# Design review: a nanobody against a Bacteroidota polyketide cyclase family protein

The target was a Bacteroidota protein annotated as "polyketide cyclase / dehydrase and lipid transport", possibly one domain of it.

Target sequence: MTKFESEIKKALYSQEKIFSFISNFNNFKDLIPQDKIKDWQSTEDTCRFKVDGIGEAGLKIVDKEPVKTVKYSTDGKVPFNFYLWVQLKQVAENDTRIKLTLKADLNAMMKMMVGKHVDKFLNMLGDAIASYDYDGHC

Starting nanobody (VHH), numbered sequentially along the chain: QLQLVESGGGLVQAGGSLRLSCTASGSAGRWGWFRQGPGKEREFVAYIIVSDGSPYYADSVKGRFTISRDNAKNTLYLQMNSLKSEDTAVYYCAATDAKDPRKEVWGKGTRVTVSS

In silico complex, binder last:
């Protein structure tokens, strides 16, 4: 599978607040810029949406390593199958590092067509998670 | 079996226009154009998502190139305007199979030369 990684993001919140938030797809509606992700629909553990350059996709939560990692997989009709990890490492009381990893079933042509879009998606999502006001949403 | 046939390459002066065509014998999932300039690696130019017609472009060609499709003729077009010398390349039509996106198909390429 083809591997993509986001830049490491910095969030001034505990890993527990972030982990709890990203473990429910209904919370993502308030997190993600609506001009970048369209047609968002979700339940607690599933979602569907459209991403520029990639197309329509769906995700489901498939594994959790408490406060450290949430793993997602593609769900339903998708242009290609992938896994997504959101990985958290708290380095101080309210200082958490965030990295997103995506592994996709892509051939060379598809990688050239969608690769930059996947990179943009991962970094946009990482920035959104890192910059979200978790205190204001409580 | 999906097959792709390109046409429309040629010599054109800088600032000029050219339209490339690519006819398909089957159904594509993603369908687009790539190019390889002299001494360069092959690079993405533009593609569409066939199911909804959404177009996507490399930053180097945005605003100058337009990708479009004629469904009745099963033909993909690349309208290239405001051509620059750096657009000189062999242009390849390429697609993923509609049912199996792991299967890729390439045309043989058509040469575009932009002279100053």
């Amino acid at each position: 599978m083809t591997k993509f990684e986001s830049e490491i993001k910095k969030a001034l919140y505990s890993q527990e607040k972030i982990f709890s938030f990203i473990s429910n797809f209904n919370n993502f509606k308030d997190l993600i810029p609506q001009d970048k992700i369209k047609d968002w629909q979700s339940t607690e553990d599933t979602c569907r949406f459209k991403v520029d350059g990639i197309g329509e996709a769906g995700l489901k939560i498939v594994d959790k390593e408490p406060v450290k990692t949430v793993k997602y997989s593609t769900d339903g009709k998708v242009p290609f199958n992938f896994y997504l990890w959101v990985q958290l490492k708290q380095v101080a009381e309210n200082d958490t590092r965030i990295k997103l990893t995506l592994k996709a079933d892509l051939n060379a042509m598809m990688k050239m067509m969608v690769g930059k879009h996947v990179d943009k998606f991962l970094n946009m999502l990482g920035d959104a998670i890192a910059s979200y006001d978790y205190d204001g949403h409580c | 079996q999906l097959q792709l046939v390109e046409s429309g390459g040629g010599l054109v002066q800088a600032g000029g226009s050219l339209r490339l065509s690519c006819t398909a014998s089957g159904s594509a999932g993603r369908w687009g154009w790539f190019r390889q300039g002299p001494g360069k690696e092959r690079e993405f130019v533009a593609y569409i998502i066939v199911s909804d017609g959404s177009p996507y472009y490399a930053d180097s060609v945005k605003g100058r190139f337009t990708i479009s499709r004629d469904n009745a003729k099963n033909t993909l077009y690349l309208q290239m305007n405001s051509l620059k010398s750096e657009d000189t390349a062999v242009y390849y039509c390429a697609a993923t199979d509609a049912k199996d996106p792991r299967k890729e198909v390439w045309g043989k390429g058509t040469r575009v030369t932009v002279s100053s």

All structures and outcomes here were computed from models of the binding interface, not measured.

## Binder Tyr47, Tyr56 and the CDR3 loop

Trial 1 made the replacements Y56R, T96M and E104W in the starting design. Binder Tyr56 had lain against target Asp52, Gly53 and His117, Thr96 against target Met109 and Met110, and Glu104 against target Asn107 and Met109. The computed verdict was strongly detrimental, so the starting design remained the current lead. The variant could not be placed reliably on the target, leaving no contacts to explain the loss.

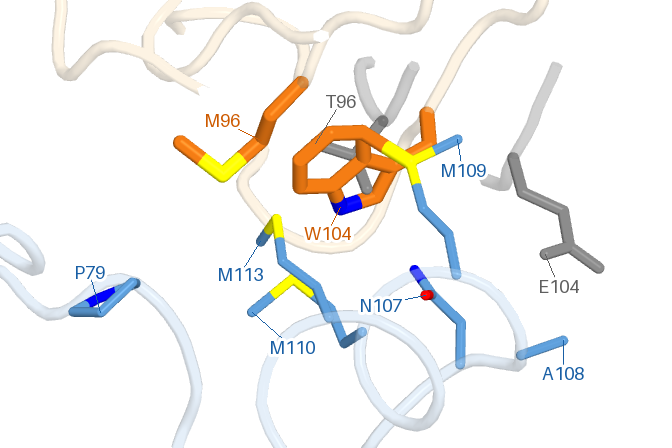
E104W and T96M near target Asn107, Met109 and Met110, with old side chains gray, new ones orange and target residues blue. Throughout, dashed lines are the polar contacts of just the one model drawn; the discussion ignores those that don't recur across predictions.

Trial 2 combined Y47L, Y56N and E104N. Both binder tyrosines had hydrogen-bonded to the backbone of target Gly53, and Glu104 to that of target Met109. The set was predicted to weaken binding greatly and was dropped. No dependable pose emerged, though the shorter side chains may have been unable to reach those backbone atoms.

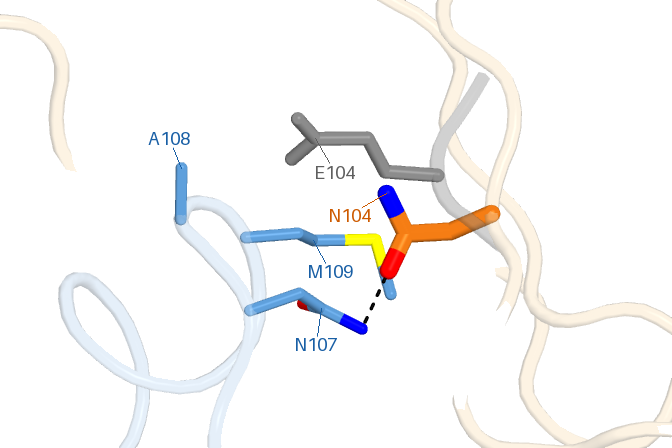
E104N beside target Asn107, Ala108 and Met109.

Trial 3 paired Y56K with E104S, changing the ring beside target Gly53 and His117 and the acid beside target Met109. Scoring suggested poorer binding than for the current lead, which was kept. The variant's position was uncertain, but a flexible lysine would plausibly cover a glycine backbone less well than a flat ring.

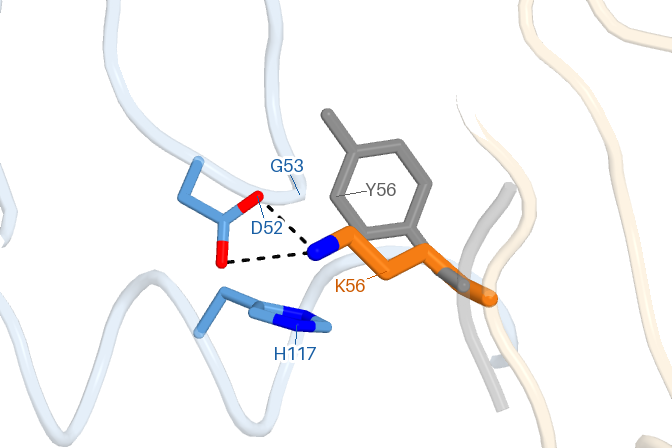
Y56K beside target Asp52, Gly53 and His117.

Trial 4 introduced Y47N and V105P. Binder Tyr47 had bridged target Gly53 and Met113, while Val105 only grazed target Met109. The predicted consequence was weakened binding, and neither replacement was retained. With no trustworthy pose, lost aromatic packing and a backbone constrained by proline both remained possible causes.

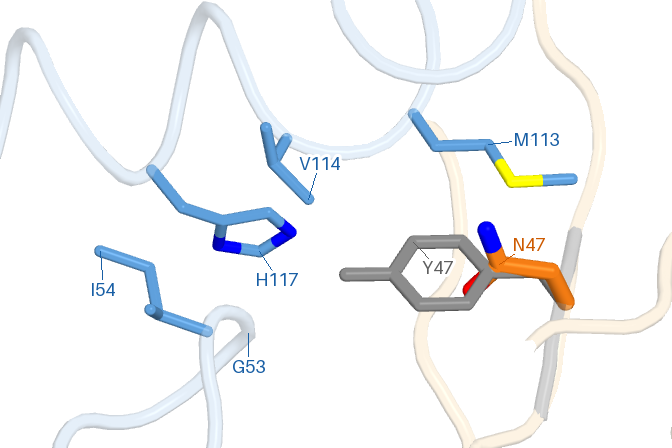
Y47N laid onto the earlier design's pose, near target Gly53, Met113 and His117.

## Around target Asn107, Met109 and Met113

Trial 5 made G32V and V105K, at binder positions that had only brushed target Met113 and Met109, respectively. Carrying both, the binder formed a modelled interaction far weaker than that of the current lead, and the pair was discarded. No clear binding mode was found, and such faint original contacts did not explain the result. Valine may have needed room that only glycine left free.

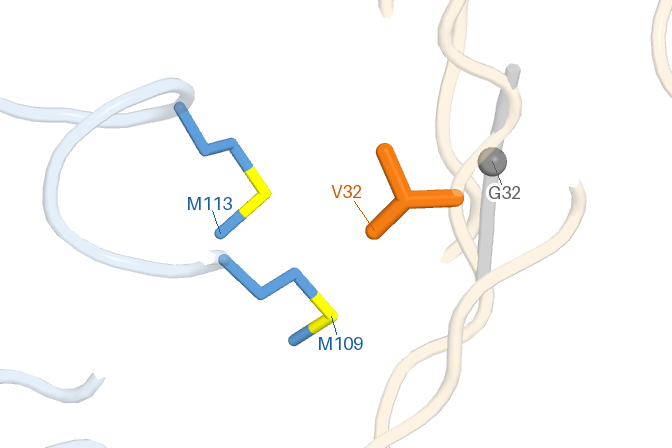
G32V near target Met109 and Met113.

Trial 6 combined P101R and E104S. The backbone of binder Pro101 had hydrogen-bonded to target Asn107, which Glu104 also touched. The replacements reduced predicted affinity and were set aside. The new contacts could not be established, although removing proline may have loosened the CDR3 loop.

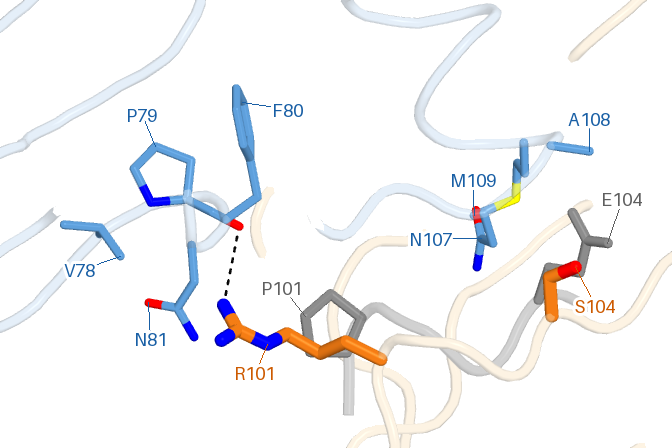
P101R and E104S near target Pro79, Asn81, Asn107 and Met109.

Trial 7 brought together A95M, T96Y and R102Q. Binder Ala95 had skimmed target Met109, Thr96 had met target Met109 and Met110, and Arg102 had contacted target Asp105 and Asn107. Once scored, the variant was predicted to be highly detrimental, and the lead stood. Two much larger neighbours might have crowded the base of CDR3, but there was no reliable structure to confirm this.

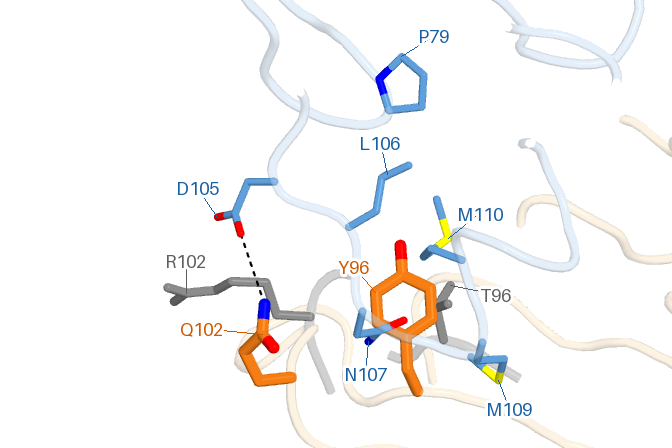
T96Y and R102Q near target Asp105, Asn107, Met109 and Met110.

## The target stretch from Lys50 to Gly55

Trial 8 tested I49T with Y56I. Binder Ile49 had lightly touched target Gly53, Ile54 and Gly55, and Tyr56 had hydrogen-bonded to the backbone of that stretch. The pair sharply weakened modelled binding and went no further. Its placement was unresolved, but isoleucine offered neither a ring nor a hydroxyl, so hydrophobicity alone may have been insufficient at binder position 56.

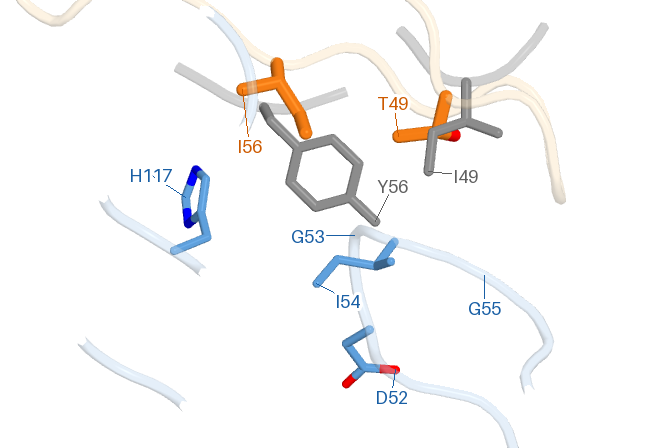
Y56I and I49T beside target Asp52, Gly53, Ile54 and His117.

Trial 9 made Y56Q, R102K and E104W. The original binder residues had rested on the target around Gly53, Asp105 and Met109, respectively. Scoring pointed to much poorer binding, leaving the lead unchanged. No credible pose was obtained. As in trial 1, removing Tyr56 coincided with adding tryptophan at binder position 104, so their effects could not be separated.

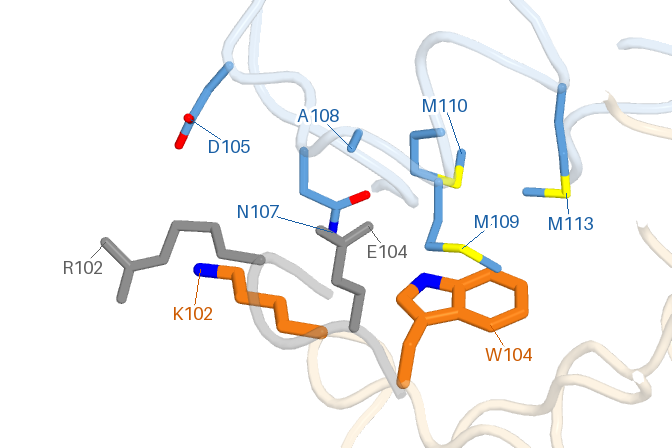
E104W and R102K near target Asp105, Asn107 and Met109.

Trial 10 paired D52G with E104L. The binder's own Asp52 had formed a salt bridge with target Lys50, and its Glu104 a hydrogen bond to the backbone of target Met109. The computed consequence was greatly weakened binding, and the pair was dropped. The geometry was uncertain, but neither replacement could supply those polar side-chain interactions, which was a plausible cause.

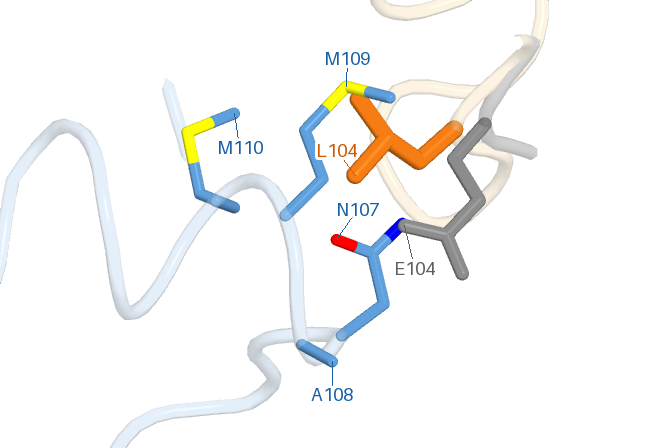
E104L laid onto the earlier design's pose, near target Asn107, Met109 and Met110.

## Binder positions 30 and 96

Trial 11 introduced R30Y and T96M. Binder Arg30 had hydrogen-bonded to the backbone of target Gly53 and Ile54 while lying against Ile54, Met110 and Met113. Binder Thr96 had touched target Met109 and Met110. With both replacements, the predicted interaction was stronger than that of the current lead, and this variant took its place.

Binder Tyr30 kept the packing and the bond to target Ile54, gave up the bond to Gly53, and reached Pro79. Binder Met96 added target Asn107 to the two methionines. Elsewhere, binder Ile49 settled against target Ile54, while binder Tyr56 lost its contact with target His117. Fuller coverage of a largely nonpolar patch probably helped, though neither replacement was tested alone.

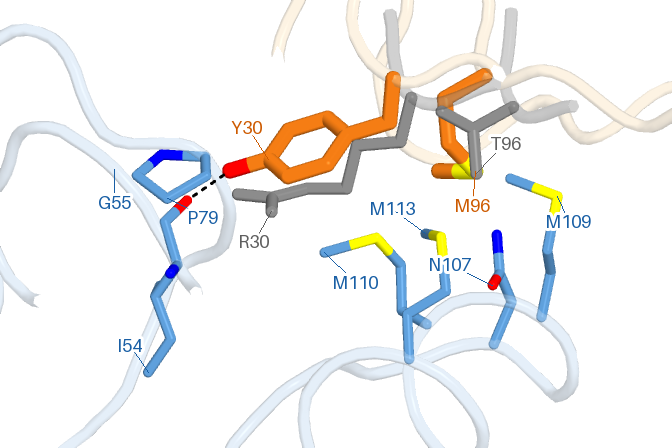
R30Y and T96M among target Ile54, Pro79, Asn107, Met109, Met110 and Met113.

Trial 12 applied A28T and M96I to the new lead. Binder Ala28 had made no consistent target contact, whereas Met96 had touched target Asn107, Met109 and Met110. The replacements enhanced predicted affinity, and both were carried forward.

Binder Thr28 likewise found no steady partner, and Ile96 retained only the two target methionines. Binder Ile49 gained target Gly53 and binder Tyr56 recovered target His117, while binder Trp106 lost target Met112. The compact, branched isoleucine may have seated the interface better, but an indirect effect of Thr28 could not be excluded.

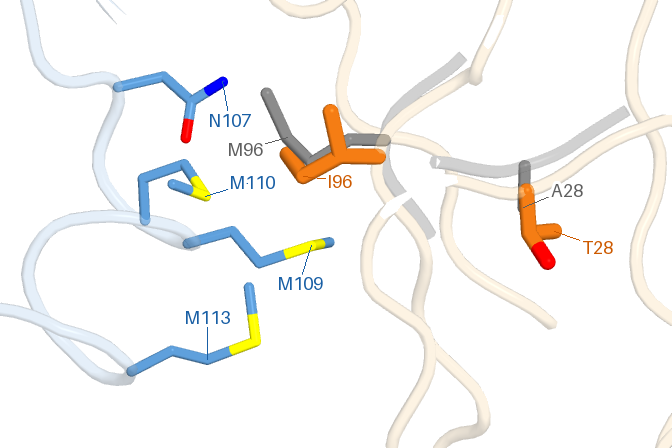
M96I and A28T, shown with target Asn107, Met109, Met110 and Met113.

## Between target Ile54 and the helix

Trial 13 combined Y47K, Y56R and I96T. In the current lead, binder Tyr47 had hydrogen-bonded to target His117 and the backbones of Gly53 and Met113. Binder Tyr56 had bonded to target Asp52 and Gly53, and Ile96 had rested on target Met109 and Met110. The modelled verdict was severely detrimental, and the lead was retained. No convincing pose was found. Placing two positive charges where aromatic rings had packed may have been costly.

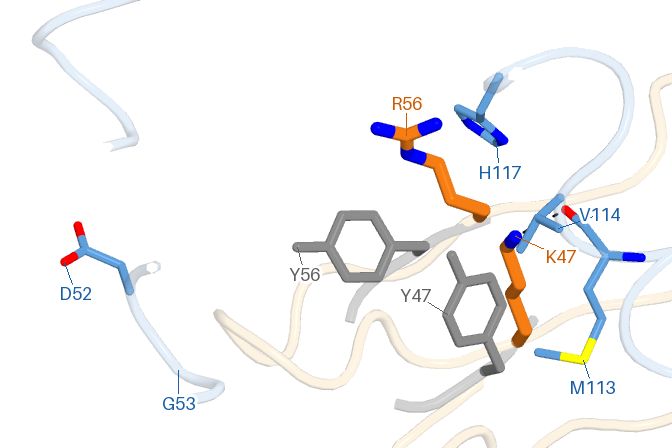
Y47K and Y56R near target Asp52, Gly53, Met113 and His117.

Trial 14 made Y30V and E104L. Binder Tyr30 had spanned target Ile54, Pro79, Met110 and Met113, while Glu104 had bonded to the backbone of target Met109. The pair was expected to weaken binding substantially and was not kept. Valine was probably too short to span that patch, although the pose was undetermined and E104L had also featured in an earlier large loss.

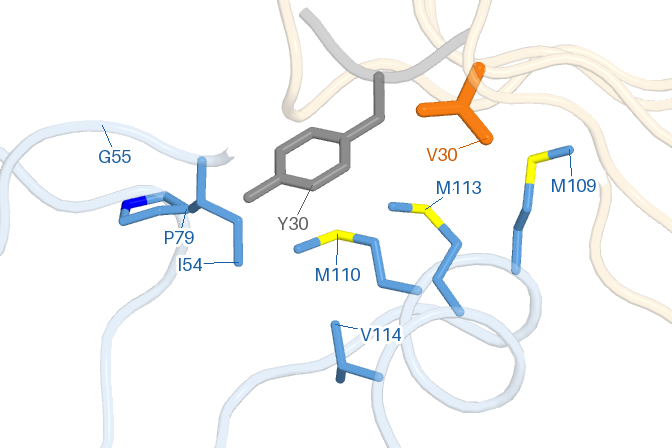
Y30V among target Ile54, Pro79, Met110 and Met113.

Trial 15 tested Y30N with Y47F. Both binder tyrosines had touched target Met113 and hydrogen-bonded to the target backbone, Tyr30 at Ile54 and Tyr47 at Gly53 and Met113. Scoring suggested far poorer binding, so the lead stayed. Without a reliable placement, the loss of the ring at binder position 30 could not be distinguished from the loss of the hydroxyl at 47.

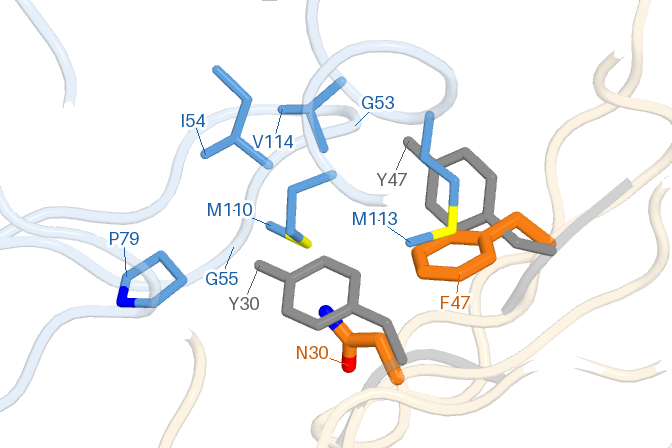
Y47F and Y30N laid onto the earlier design's pose, near target Gly53, Ile54, Pro79 and Met113.

Trial 16 made Y30F and Y47L, changing the same two binder residues that had linked target Gly53 and Ile54 to Met113. The predicted consequence was much weaker binding, and the variant was discarded. Its contacts could not be assigned. Both positions stayed hydrophobic but lost their hydroxyls, hinting that hydrogen bonding mattered, though position 47 also lost its ring.

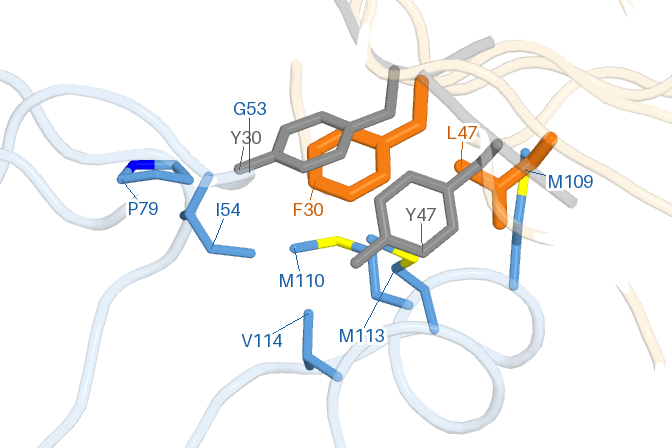
Y30F and Y47L near target Gly53, Ile54, Pro79 and Met113.

## CDR3 beside target Asp105 to Met110

Trial 17 combined K99S, R102P and E104S. Binder Lys99 had lacked a stable target contact. Binder Arg102 had formed a salt bridge with target Asp105 and, through its backbone, a hydrogen bond to target Asn107. Binder Glu104 had both touched target Met109 and bonded to its backbone. Carrying all three, the binder formed a modelled interaction stronger than that of the current lead, and the set was adopted.

Binder Ser99 still had no regular partner, Pro102 lay against target Met110, and Ser104 kept only the packing with target Met109. Binder Tyr47 also gained target Val114. Proline may have stiffened the loop and added enough nonpolar contact to outweigh the lost polar bonds. E104S had accompanied losses in trials 3 and 6, so its own contribution remained unclear.

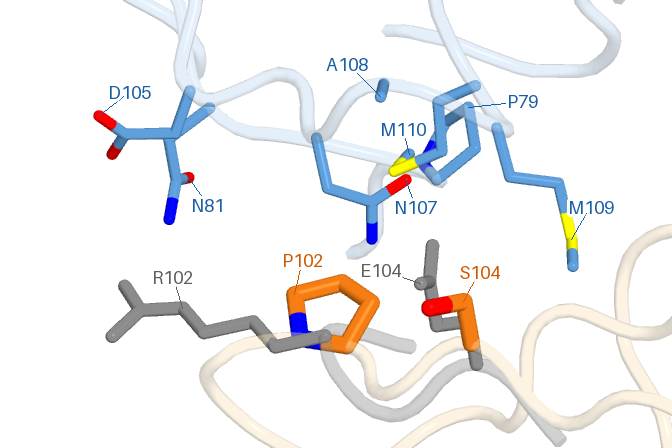
R102P and E104S near target Asp105, Asn107, Met109 and Met110.

## The interface as a whole

The best design came from trial 17 and carried A28T, R30Y, T96I, K99S, R102P and E104S. It was predicted to bind far better than the start, with moderate confidence in the modelled interface.

Final sequence: QLQLVESGGGLVQAGGSLRLSCTASGSTGYWGWFRQGPGKEREFVAYIIVSDGSPYYADSVKGRFTISRDNAKNTLYLQMNSLKSEDTAVYYCAAIDASDPPKSVWGKGTRVTVSS

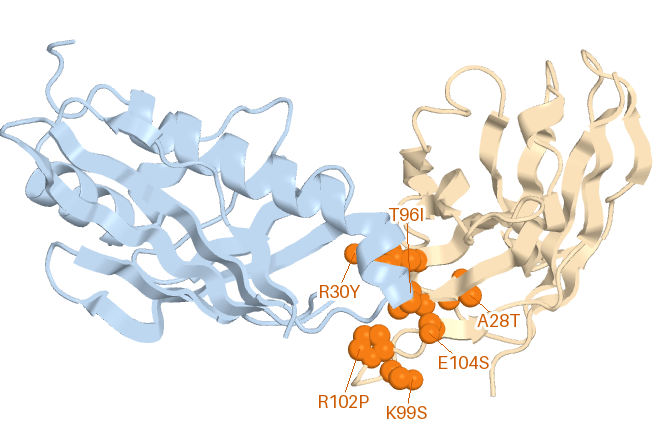
The final complex, with the target pale blue, the binder pale orange and side chains that differ from the start as orange spheres.

The predictions favored mostly nonpolar cover for the target helix bearing Met109, Met110, Met112, Met113 and Val114. Binder Ile96 and Pro102 supplied part of it, with a small serine at 104 alongside. Binder Phe34, Phe44, Ala94 and Trp106 also touched this helix but were never varied.

Around target Gly53 and Ile54, the predictions favored tyrosines at binder positions 30, 47 and 56, each combining packing with a hydrogen bond to the target backbone. Binder Ile49 added nonpolar contact there, and binder Asp52 paired with target Lys50.

Every trial changed several residues, so these preferences remained inferences. The predictions disfavored every variant that removed one of those tyrosines or binder Asp52. They also disfavored combinations that enlarged binder Gly32, replaced Pro101 or Val105, paired methionine at 95 with tyrosine at 96, or put tryptophan, leucine or asparagine at 104. Overall, they favored three hydrogen-bonding tyrosines, an acid facing target Lys50, and compact hydrophobic CDR3 side chains against the target's methionines.